Designing a helical minibinder against a Yqey-like protein

The site on this target is a chemical patchwork. Lysines and arginines sit close to glutamates along its helices, so a charged side chain on the binder can find a partner or a repelling neighbour within a short distance. Between the charges lie exposed methionine, tyrosine and leucine side chains, which favor nonpolar contact, and a glycine-containing loop that offers backbone polar groups. A binder has to satisfy all three kinds of surface at once.

The target is a Yqey-like protein from Alphaproteobacteria, and the binder is a 68-residue minibinder. Every structure and every outcome described here was computed, and none was measured in a laboratory.

Target sequence: MIKILEKIEEKYKSSLKEKNQTKIKTYRLIKSAIKDKDISLRSENDKIITDEDIFKILQSLIKQRKESFEMYSKGGRKNLAEIEMEEIKIIKALLPEQFNPDETKTLITQIIKEVKVESIKDMGKVMATLKTKYSGKIDMSLAGQLAKQIINEKN
Starting binder sequence: SLEELRRELRAFRREARRRGGSPNFDEIQTALRIMEKLVESMMESGGEASEADEKLFREAARRFRRAL

The two are predicted to dock like this:
């Protein structure tokens, strides 16, 4: 059920033995973000943190680092930009192998058939199915764009 | 100066804590991370804020304020 927490803890302990400061800092930040989310969920009706919640946290941390990478690069701070890319690599290793855009398109097309999507009004159903079946494996922003495109092409 | 930037960063950290759960949380955290890393870098390199680093800090601060 919370296999990703076991993976994070294992990798964190390994990073301590390795004495890799970038990995250590990155895992500590991940653990803190998960703890903050867990506290927030308990406050909202004793909800229990799920693998989906953790994958969303990891994807958010990646997004933030992609944005800071761009600012550092434009600002001429190459060493800071390199650190951001290293942290992205560390965080990505915790996520399941990602579906590429072509694979994502294929999955969405299949879900649209299974759910019998008729119009853009059914977009929430498509996105909910993707979250349920492929948690952490799909870029949900890209998936939303592709689903919208595919639905519009049918109509 | 570095001391001034450190003081501003502490203020931004306090503001970010007060805004937990904001719909703009990712944008706030990105801006804060940039400012933190810039200050950390300045401290490691002898404590002087270059004009380019101060400009980049100010850009991140501007993005932070917009995200509030």
């Amino acid at each position: 059920m919370i296999k990703i927490l076991e993976k994070i803890e294992e990798k964190y302990k390994s990073s301590l033995k390795e004495k890799n400061q970038t990995k250590i800092k990155t895992y500590r930040l991940i653990k803190s973000a998960i703890k903050d989310k867990d506290i927030s969920l308990r406050s909202e009706n004793d909800k229990i943190i799920t693998d989906e919640d953790i994958f969303k946290i990891l994807q958010s941390l990646i997004k933030q680092r992609k944005e800071s990478f761009e600012m550092y690069s434009k600002g001429g701070r190459k060493n800071l930009a390199e650190i951001e890319m290293e942290e992205i690599k560390i965080i990505k290793a915790l996520l399941p192998e990602q579906f590429n855009p072509d694979e994502t398109k294929t999955l969405i097309t299949q879900i649209i058939k299974e759910v019998k999507v008729e119009s853009i009004k059914d977009m929430g159903k498509v996105m909910a199915t993707l979250k349920t079946k492929y948690s952490g494996k799909i870029d949900m922003s890209l998936a939303g764009q592709l689903a919208k495109q595919i639905i519009n092409e049918k109509n | 100066s570095l001391e001034e930037l450190r003081r501003e960063l502490r203020a931004f950290r306090r503001e970010a804590r007060r805004r937990g759960g904001s719909p703009n949380f990712d944008e706030i955290q990105t801006a804060l991370r940039i400012m933190e890393k810039l200050v950390e870098s300045m401290m490691e390199s002898g404590g002087e804020a270059s004009e380019a680093d101060e400009k980049l800090f100010r850009e991140a601060a501007r993005r932070f304020r917009r995200a509030l």

In the starting model, the binder's helix 2 supplied most of the interface. Its D26 and T30 made hydrogen bonds to the target's S60, Q64 and E67, R33 formed salt bridges with the target's E84 and E87, and I34 packed against the target's S68, M71 and Y72. Binder helix 3 added D53, paired with the target's R77, and L56, E59 and R63, which all touched the target's M71. Each variant below is compared with its parent, the best design up to that point.

1. K37Y + L56M changed one residue on helix 2 and one on helix 3, and predicted binding was weaker than the parent's. The parent's K37 packed on the target's Y72 and formed a salt bridge with its E87. Y37 kept the packing but had only a hydrogen bond to E87. M56 still covered the target's M71 and Y72 and also reached G75 and R77. Trading a charge pair for a neutral contact may have cost something, but the two substitutions came together and neither can be blamed alone. The starting design remained the parent.

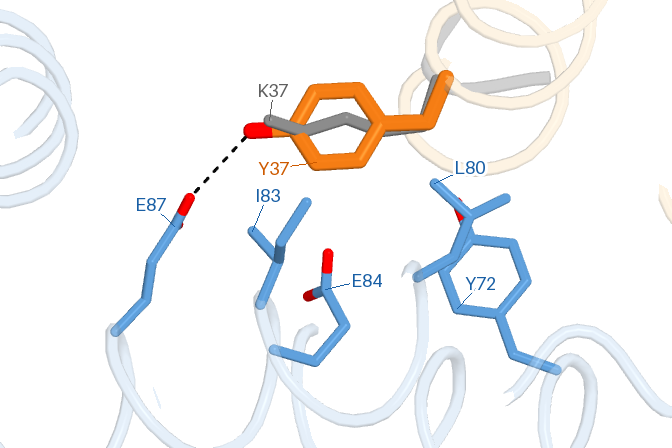
Close-up of K37Y, with the old side chain in gray, the new one in orange and the target's Y72, L80, I83, E84 and E87 in blue. In every panel, a dashed line is a polar contact in that particular model; some don't hold up in repeat predictions, and the text doesn't count them.

2. S41M + A49V paired a helix 2 substitution with one in a loop, and predicted affinity was higher. S41 had hydrogen-bonded to the target's R77, whereas M41 packed on R77 and L80. Position 49 had no steady target contact before or after. Elsewhere, the binder's D26 gained packing on the target's S60, K63 and Q64, while K37 lost its contacts with Y72 and E87, so that salt bridge was not indispensable. A long nonpolar side chain plausibly suits L80, though the pair was not separated. Both substitutions were carried forward.

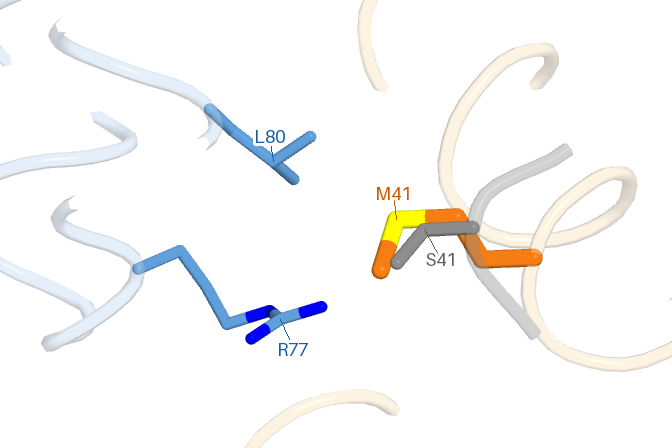
Close-up of S41M beside the target's R77 and L80.

3. A52Q was a single substitution on helix 3, and predicted binding was stronger. A52 had made no steady contact with the target. The side chain of Q52 hydrogen-bonded to the backbone of the target's G75. Because nothing else changed, the gain belongs to this substitution, and the likely reason is that a polar side chain could use a backbone group that alanine could not. Q52 joined the parent.

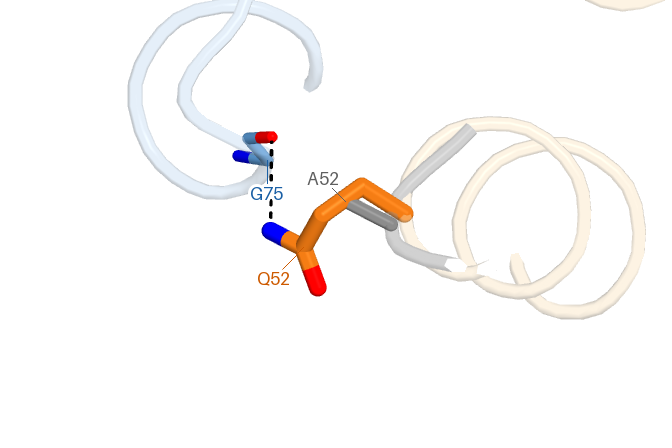
Close-up of A52Q beside the target's G75.

4. Q29Y + D53W + L56W placed three aromatic residues on helices 2 and 3, and predicted affinity was far lower. The binder also shifted on the target. Y29 and W53 made only marginal contact, with Q64 and R77 respectively, where Q29 had packed and D53 had held a salt bridge. W56 kept M71 and exchanged Y72 for K74. The binder's D26 lost its packing on the target's K63 and Q64. Side chains this bulky may not have fitted the parent's arrangement, but the three effects cannot be separated. The parent was unchanged.

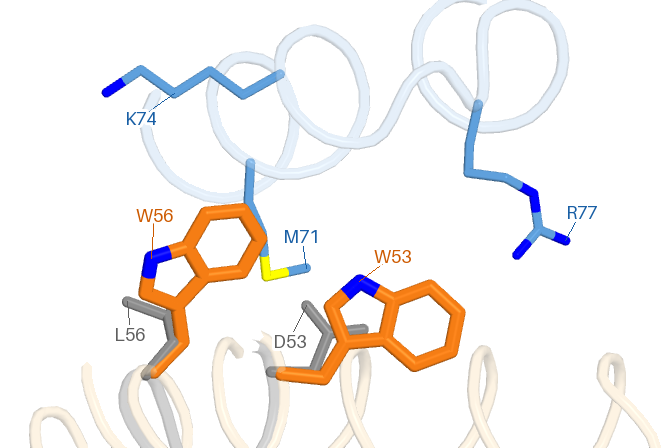
Close-up of L56W and D53W, with the old binder laid onto the new pose and the target's M71, K74 and R77 shown.

5. D26E was a single substitution on helix 2 that kept the negative charge, and predicted binding was weaker. D26 had hydrogen-bonded to the target's S60 and Q64, packed around S60, K63 and Q64, and paired with K63. E26 retained all of this except the hydrogen bond to Q64. Nearby, the binder's Q29 lost its packing on Q64 and T30 its hydrogen bond to the Q64 backbone, while R33 gained one to S68. With the charge preserved, the extra length of glutamate is the likelier cause. D26 stayed in the parent.

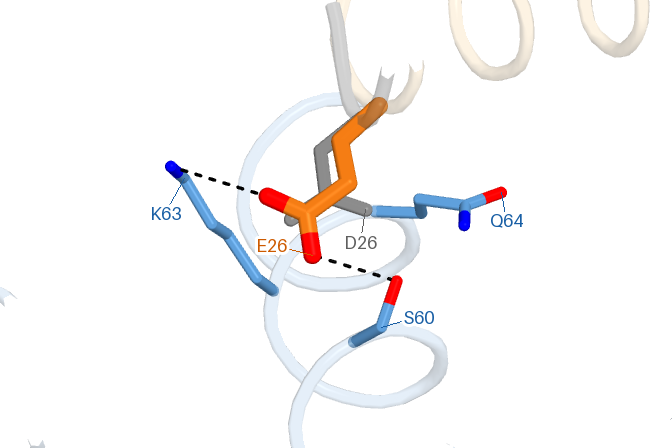
Close-up of D26E beside the target's S60, K63 and Q64.

6. F25I + D26Y + K37R changed three helix 2 residues, and predicted affinity decreased sharply. F25 had only grazed the target's S60 and Q64, and I25 made no steady contact. Y26 still packed on S60 and Q64, but its one hydrogen bond, to Q64, came from its backbone, and the salt bridge with K63 was gone. R37 kept K37's packing on L80 and added a salt bridge with E84. The binder's T30 lost its hydrogen bonds to Q64 and E67. Losing the aspartate's polar contacts may have mattered most, though the trio leaves this open. The parent stood.

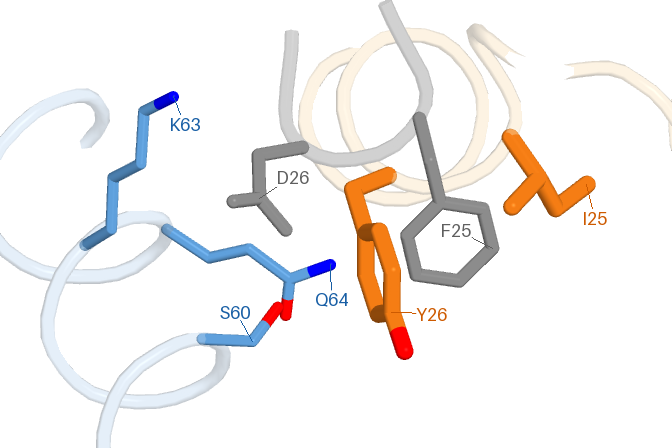
Close-up of D26Y and F25I beside the target's S60, K63 and Q64.

7. E59M + A60R altered two neighbouring helix 3 residues, and predicted binding was much weaker. In the parent, E59 packed on the target's M71 and A60 lay at the edge of the same residue. For the variant, the modelling did not settle on a trustworthy placement against the target, so there are no new contacts to interpret and no contact-based reason to offer. Neither substitution can be singled out, and the parent was kept.

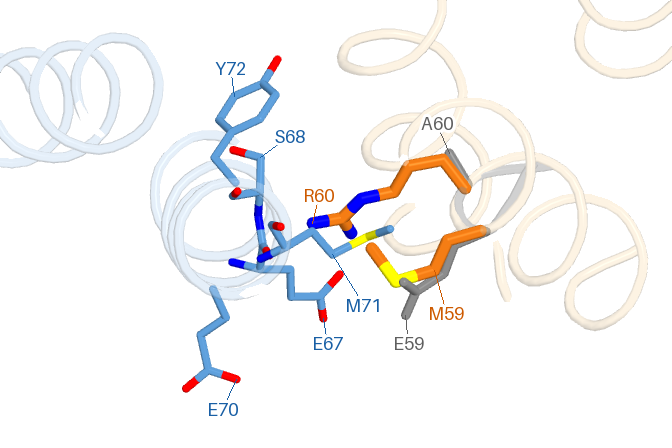
Close-up of A60R and E59M, with the variant laid onto the earlier design's pose near the target's E67, S68, E70, M71 and Y72.

8. R33N + D53Q removed a charge from helix 2 and another from helix 3, and predicted affinity was far lower. R33 had packed on the target's R65 and formed salt bridges with E84 and E87, while N33 contacted only Q64, including a hydrogen bond to its backbone. D53 had paired with R77, and Q53 made no steady contact. The binder shifted, and D26 lost its contacts with Q64 and its packing on K63. Neutral side chains cannot replace salt bridges, which probably explains part of the drop, without showing which position mattered more. The parent was retained.

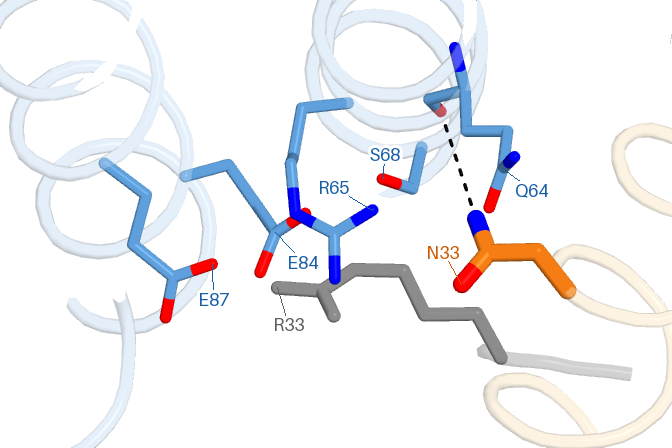
Close-up of R33N beside the target's Q64, R65, S68, E84 and E87.

9. T30K + R33Y + Q52L spanned helices 2 and 3, and predicted binding was much weaker. T30 had hydrogen-bonded to the target's E67 and the Q64 backbone, whereas K30 only packed, on K63, Q64 and E67. Y33 packed on several residues and hydrogen-bonded to E84, without R33's salt bridges. L52 packed on G75 and R77 but lost the hydrogen bond of Q52. The binder's K37 gained salt bridges with E84 and E87, which evidently did not compensate. A lysine beside the target's K63 is a plausible liability, but the blame is shared among three changes. The parent did not change.

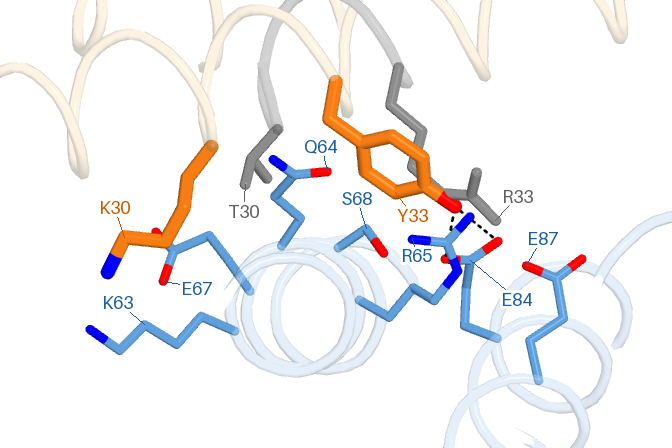
Close-up of R33Y and T30K beside the target's K63, Q64, R65, E67, S68, E84 and E87.

10. Q29I + I34V + M41R changed three helix 2 positions, and predicted affinity was essentially unchanged. I29 made only slight contact with the target's Q64, where Q29 had packed. V34 kept every contact of I34, with S68, M71 and Y72. R41 gave up the packing on L80 and sat near R77, a like charge. The binder's D26 also lost its salt bridge with K63. Small gains and losses may have cancelled, but the contacts do not show how. With no gain, the variant was not carried forward.

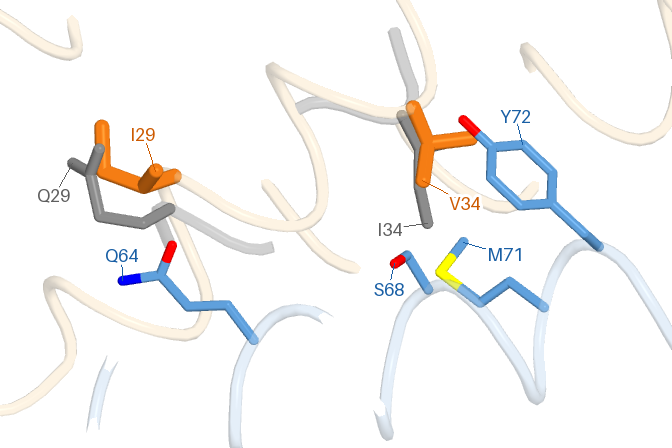
Close-up of I34V and Q29I beside the target's Q64, S68, M71 and Y72.

11. R33Q + R63N replaced two arginines, one on helix 2 and one on helix 3, and predicted binding was weaker. Q33 hydrogen-bonded to the target's Q64 and R65 but had no salt bridge with E84 or E87. R63 had packed on M71 despite lying close to the like-charged K74, and N63 hardly reached M71. The binder's E27 gained a salt bridge with K63. A neutral glutamine cannot pair with the two glutamates as arginine did, a likely but unisolated cause. Both arginines stayed in the parent.

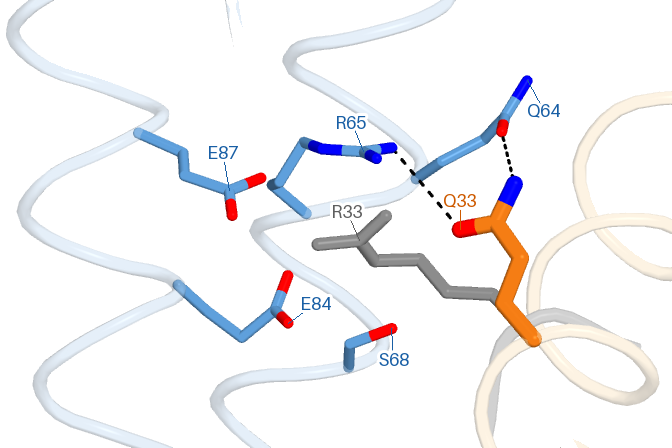
Close-up of R33Q beside the target's Q64, R65, S68, E84 and E87.

12. Q29S + M41D + Q52N made three polar substitutions, and predicted affinity was lower. S29 scarcely met the target's Q64. D41 formed a salt bridge with R77 and still packed on L80, and N52 preserved the hydrogen bond to the G75 backbone. The binder's K37 regained a salt bridge with E87, but D26 lost its packing on S60 and K63 and its pairing with K63. The new charge pair was thus not enough to raise the prediction. The shorter side chain at 29 is one candidate cause among three. The parent stayed in place.

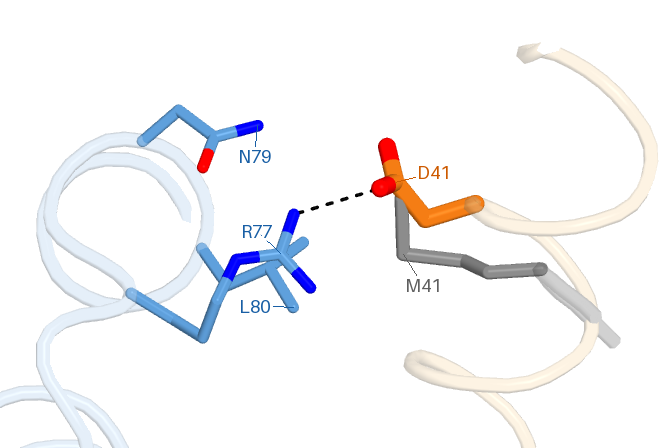
Close-up of M41D beside the target's R77, N79 and L80.

13. Q29S was made alone on helix 2, and predicted binding was weaker. Q29 had packed on the target's Q64, and S29 had little contact with it. The binder's T30 lost its hydrogen bond to the Q64 backbone and R33 its salt bridge with E87, although R33 gained a hydrogen bond to S68. Serine is probably too small to fill glutamine's place. Since nothing else was changed, the decrease can be assigned to this substitution. Q29 remained.

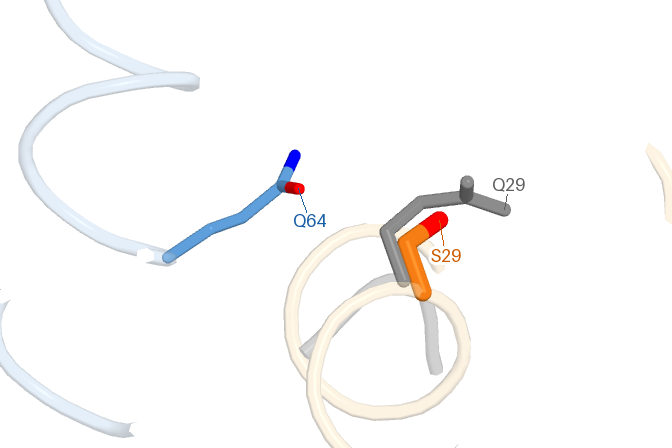
Close-up of Q29S beside the target's Q64.

14. R6Q + T30A + I34V combined a helix 1 substitution with two on helix 2, and predicted affinity was higher. Position 6 had no steady target contact in either design. A30 packed on the target's Q64 and E67 but lost T30's hydrogen bonds to both. V34 held the same contacts with S68, M71 and Y72 as I34. The binder's D26 also lost its salt bridge with K63. The modelled contacts became fewer, so they do not explain the improvement, and no single substitution can claim it. All three entered the parent.

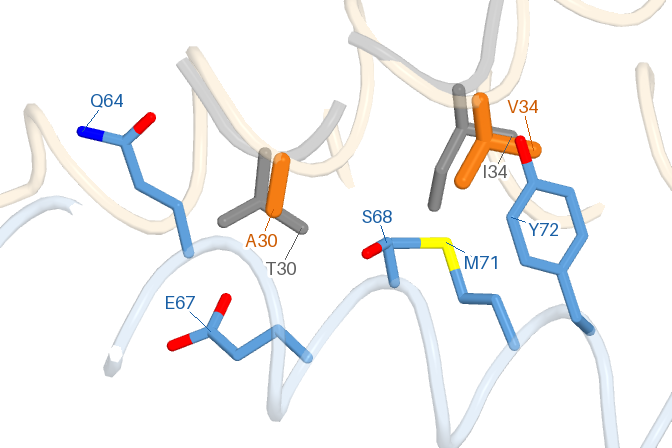
Close-up of T30A and I34V beside the target's Q64, E67, S68, M71 and Y72.

15. R33Y + Q52M touched helices 2 and 3, and predicted binding was weaker. R33 had formed salt bridges with the target's E84 and E87, whereas Y33 hydrogen-bonded to K25 and E84 and packed on S68 and E84. Q52 had hydrogen-bonded to the backbone of G75 and G76, and M52 packed on R77 instead. Both changes gave up polar or charged partners for neutral or nonpolar contact, a reasonable explanation that still does not divide the effect between them. The parent was kept.

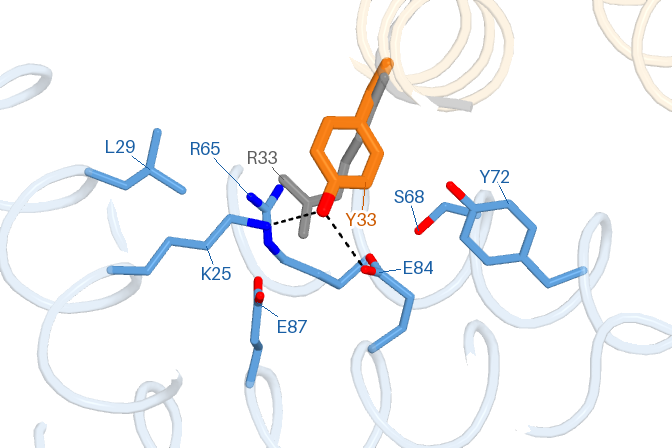
Close-up of R33Y beside the target's K25, L29, R65, S68, Y72, E84 and E87.

16. Q29M + A30G changed adjacent helix 2 residues, and predicted affinity showed no real change. M29 packed on the target's Q64, as Q29 had. G30 made only faint contact with Q64, E67, S68 and M71, where A30 had packed on Q64 and E67. Methionine's similar reach may have preserved the contact at 29, but any opposing effects of the two substitutions remain hidden. The parent was not replaced.

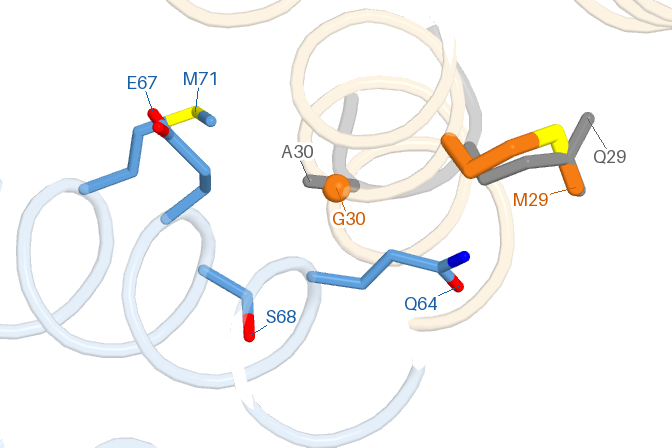
Close-up of A30G and Q29M beside the target's Q64, E67, S68 and M71.

The best design overall was therefore the parent established by R6Q + T30A + I34V, which also carried S41M, A49V and A52Q. Its predicted affinity was far higher than that of the starting design, and its modelled interface was confident.

Final binder sequence: SLEELQRELRAFRREARRRGGSPNFDEIQAALRVMEKLVEMMMESGGEVSEQDEKLFREAARRFRRAL

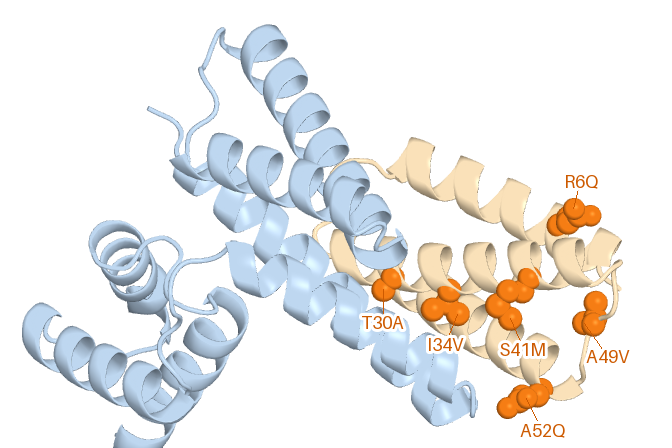
The whole final complex, with the target in pale blue, the binder in pale orange and the side chains that differ from the start as orange spheres.

For this target, the predictions favor a binder whose helix 2 carries most of the interface and whose helix 3 completes it. Position 33 appears to need arginine, facing the target's E84 and E87: asparagine, glutamine and tyrosine all came with weaker predictions, though always beside another substitution. Position 26 favors aspartate near S60 and Q64, since even glutamate, tested alone, weakened the prediction. Position 53 probably wants its acid opposite R77, as both replacements came in much weaker combinations.

Position 52 favors glutamine, whose side chain reaches the G75 backbone. That gain was isolated, while leucine, methionine and asparagine appeared only in weaker combinations. Position 29 needs enough side chain to cover Q64: serine alone was worse, while methionine and isoleucine came in combinations that changed little. Position 34 accepts isoleucine or valine against S68, M71 and Y72. Position 30 tolerates a small residue, and lysine there is a doubtful choice near K63. Methionine at 41 is compatible with L80, but its own contribution was never isolated.

What to avoid, on present predictions, is neutralizing the charges at 33 and 53, crowding helix 3 with tryptophan, or altering 59 and 60 together. Contact tallies deserve caution too, because one improved variant had fewer contacts than its parent. Substitutions that came together are best tested singly before any of these preferences is treated as settled.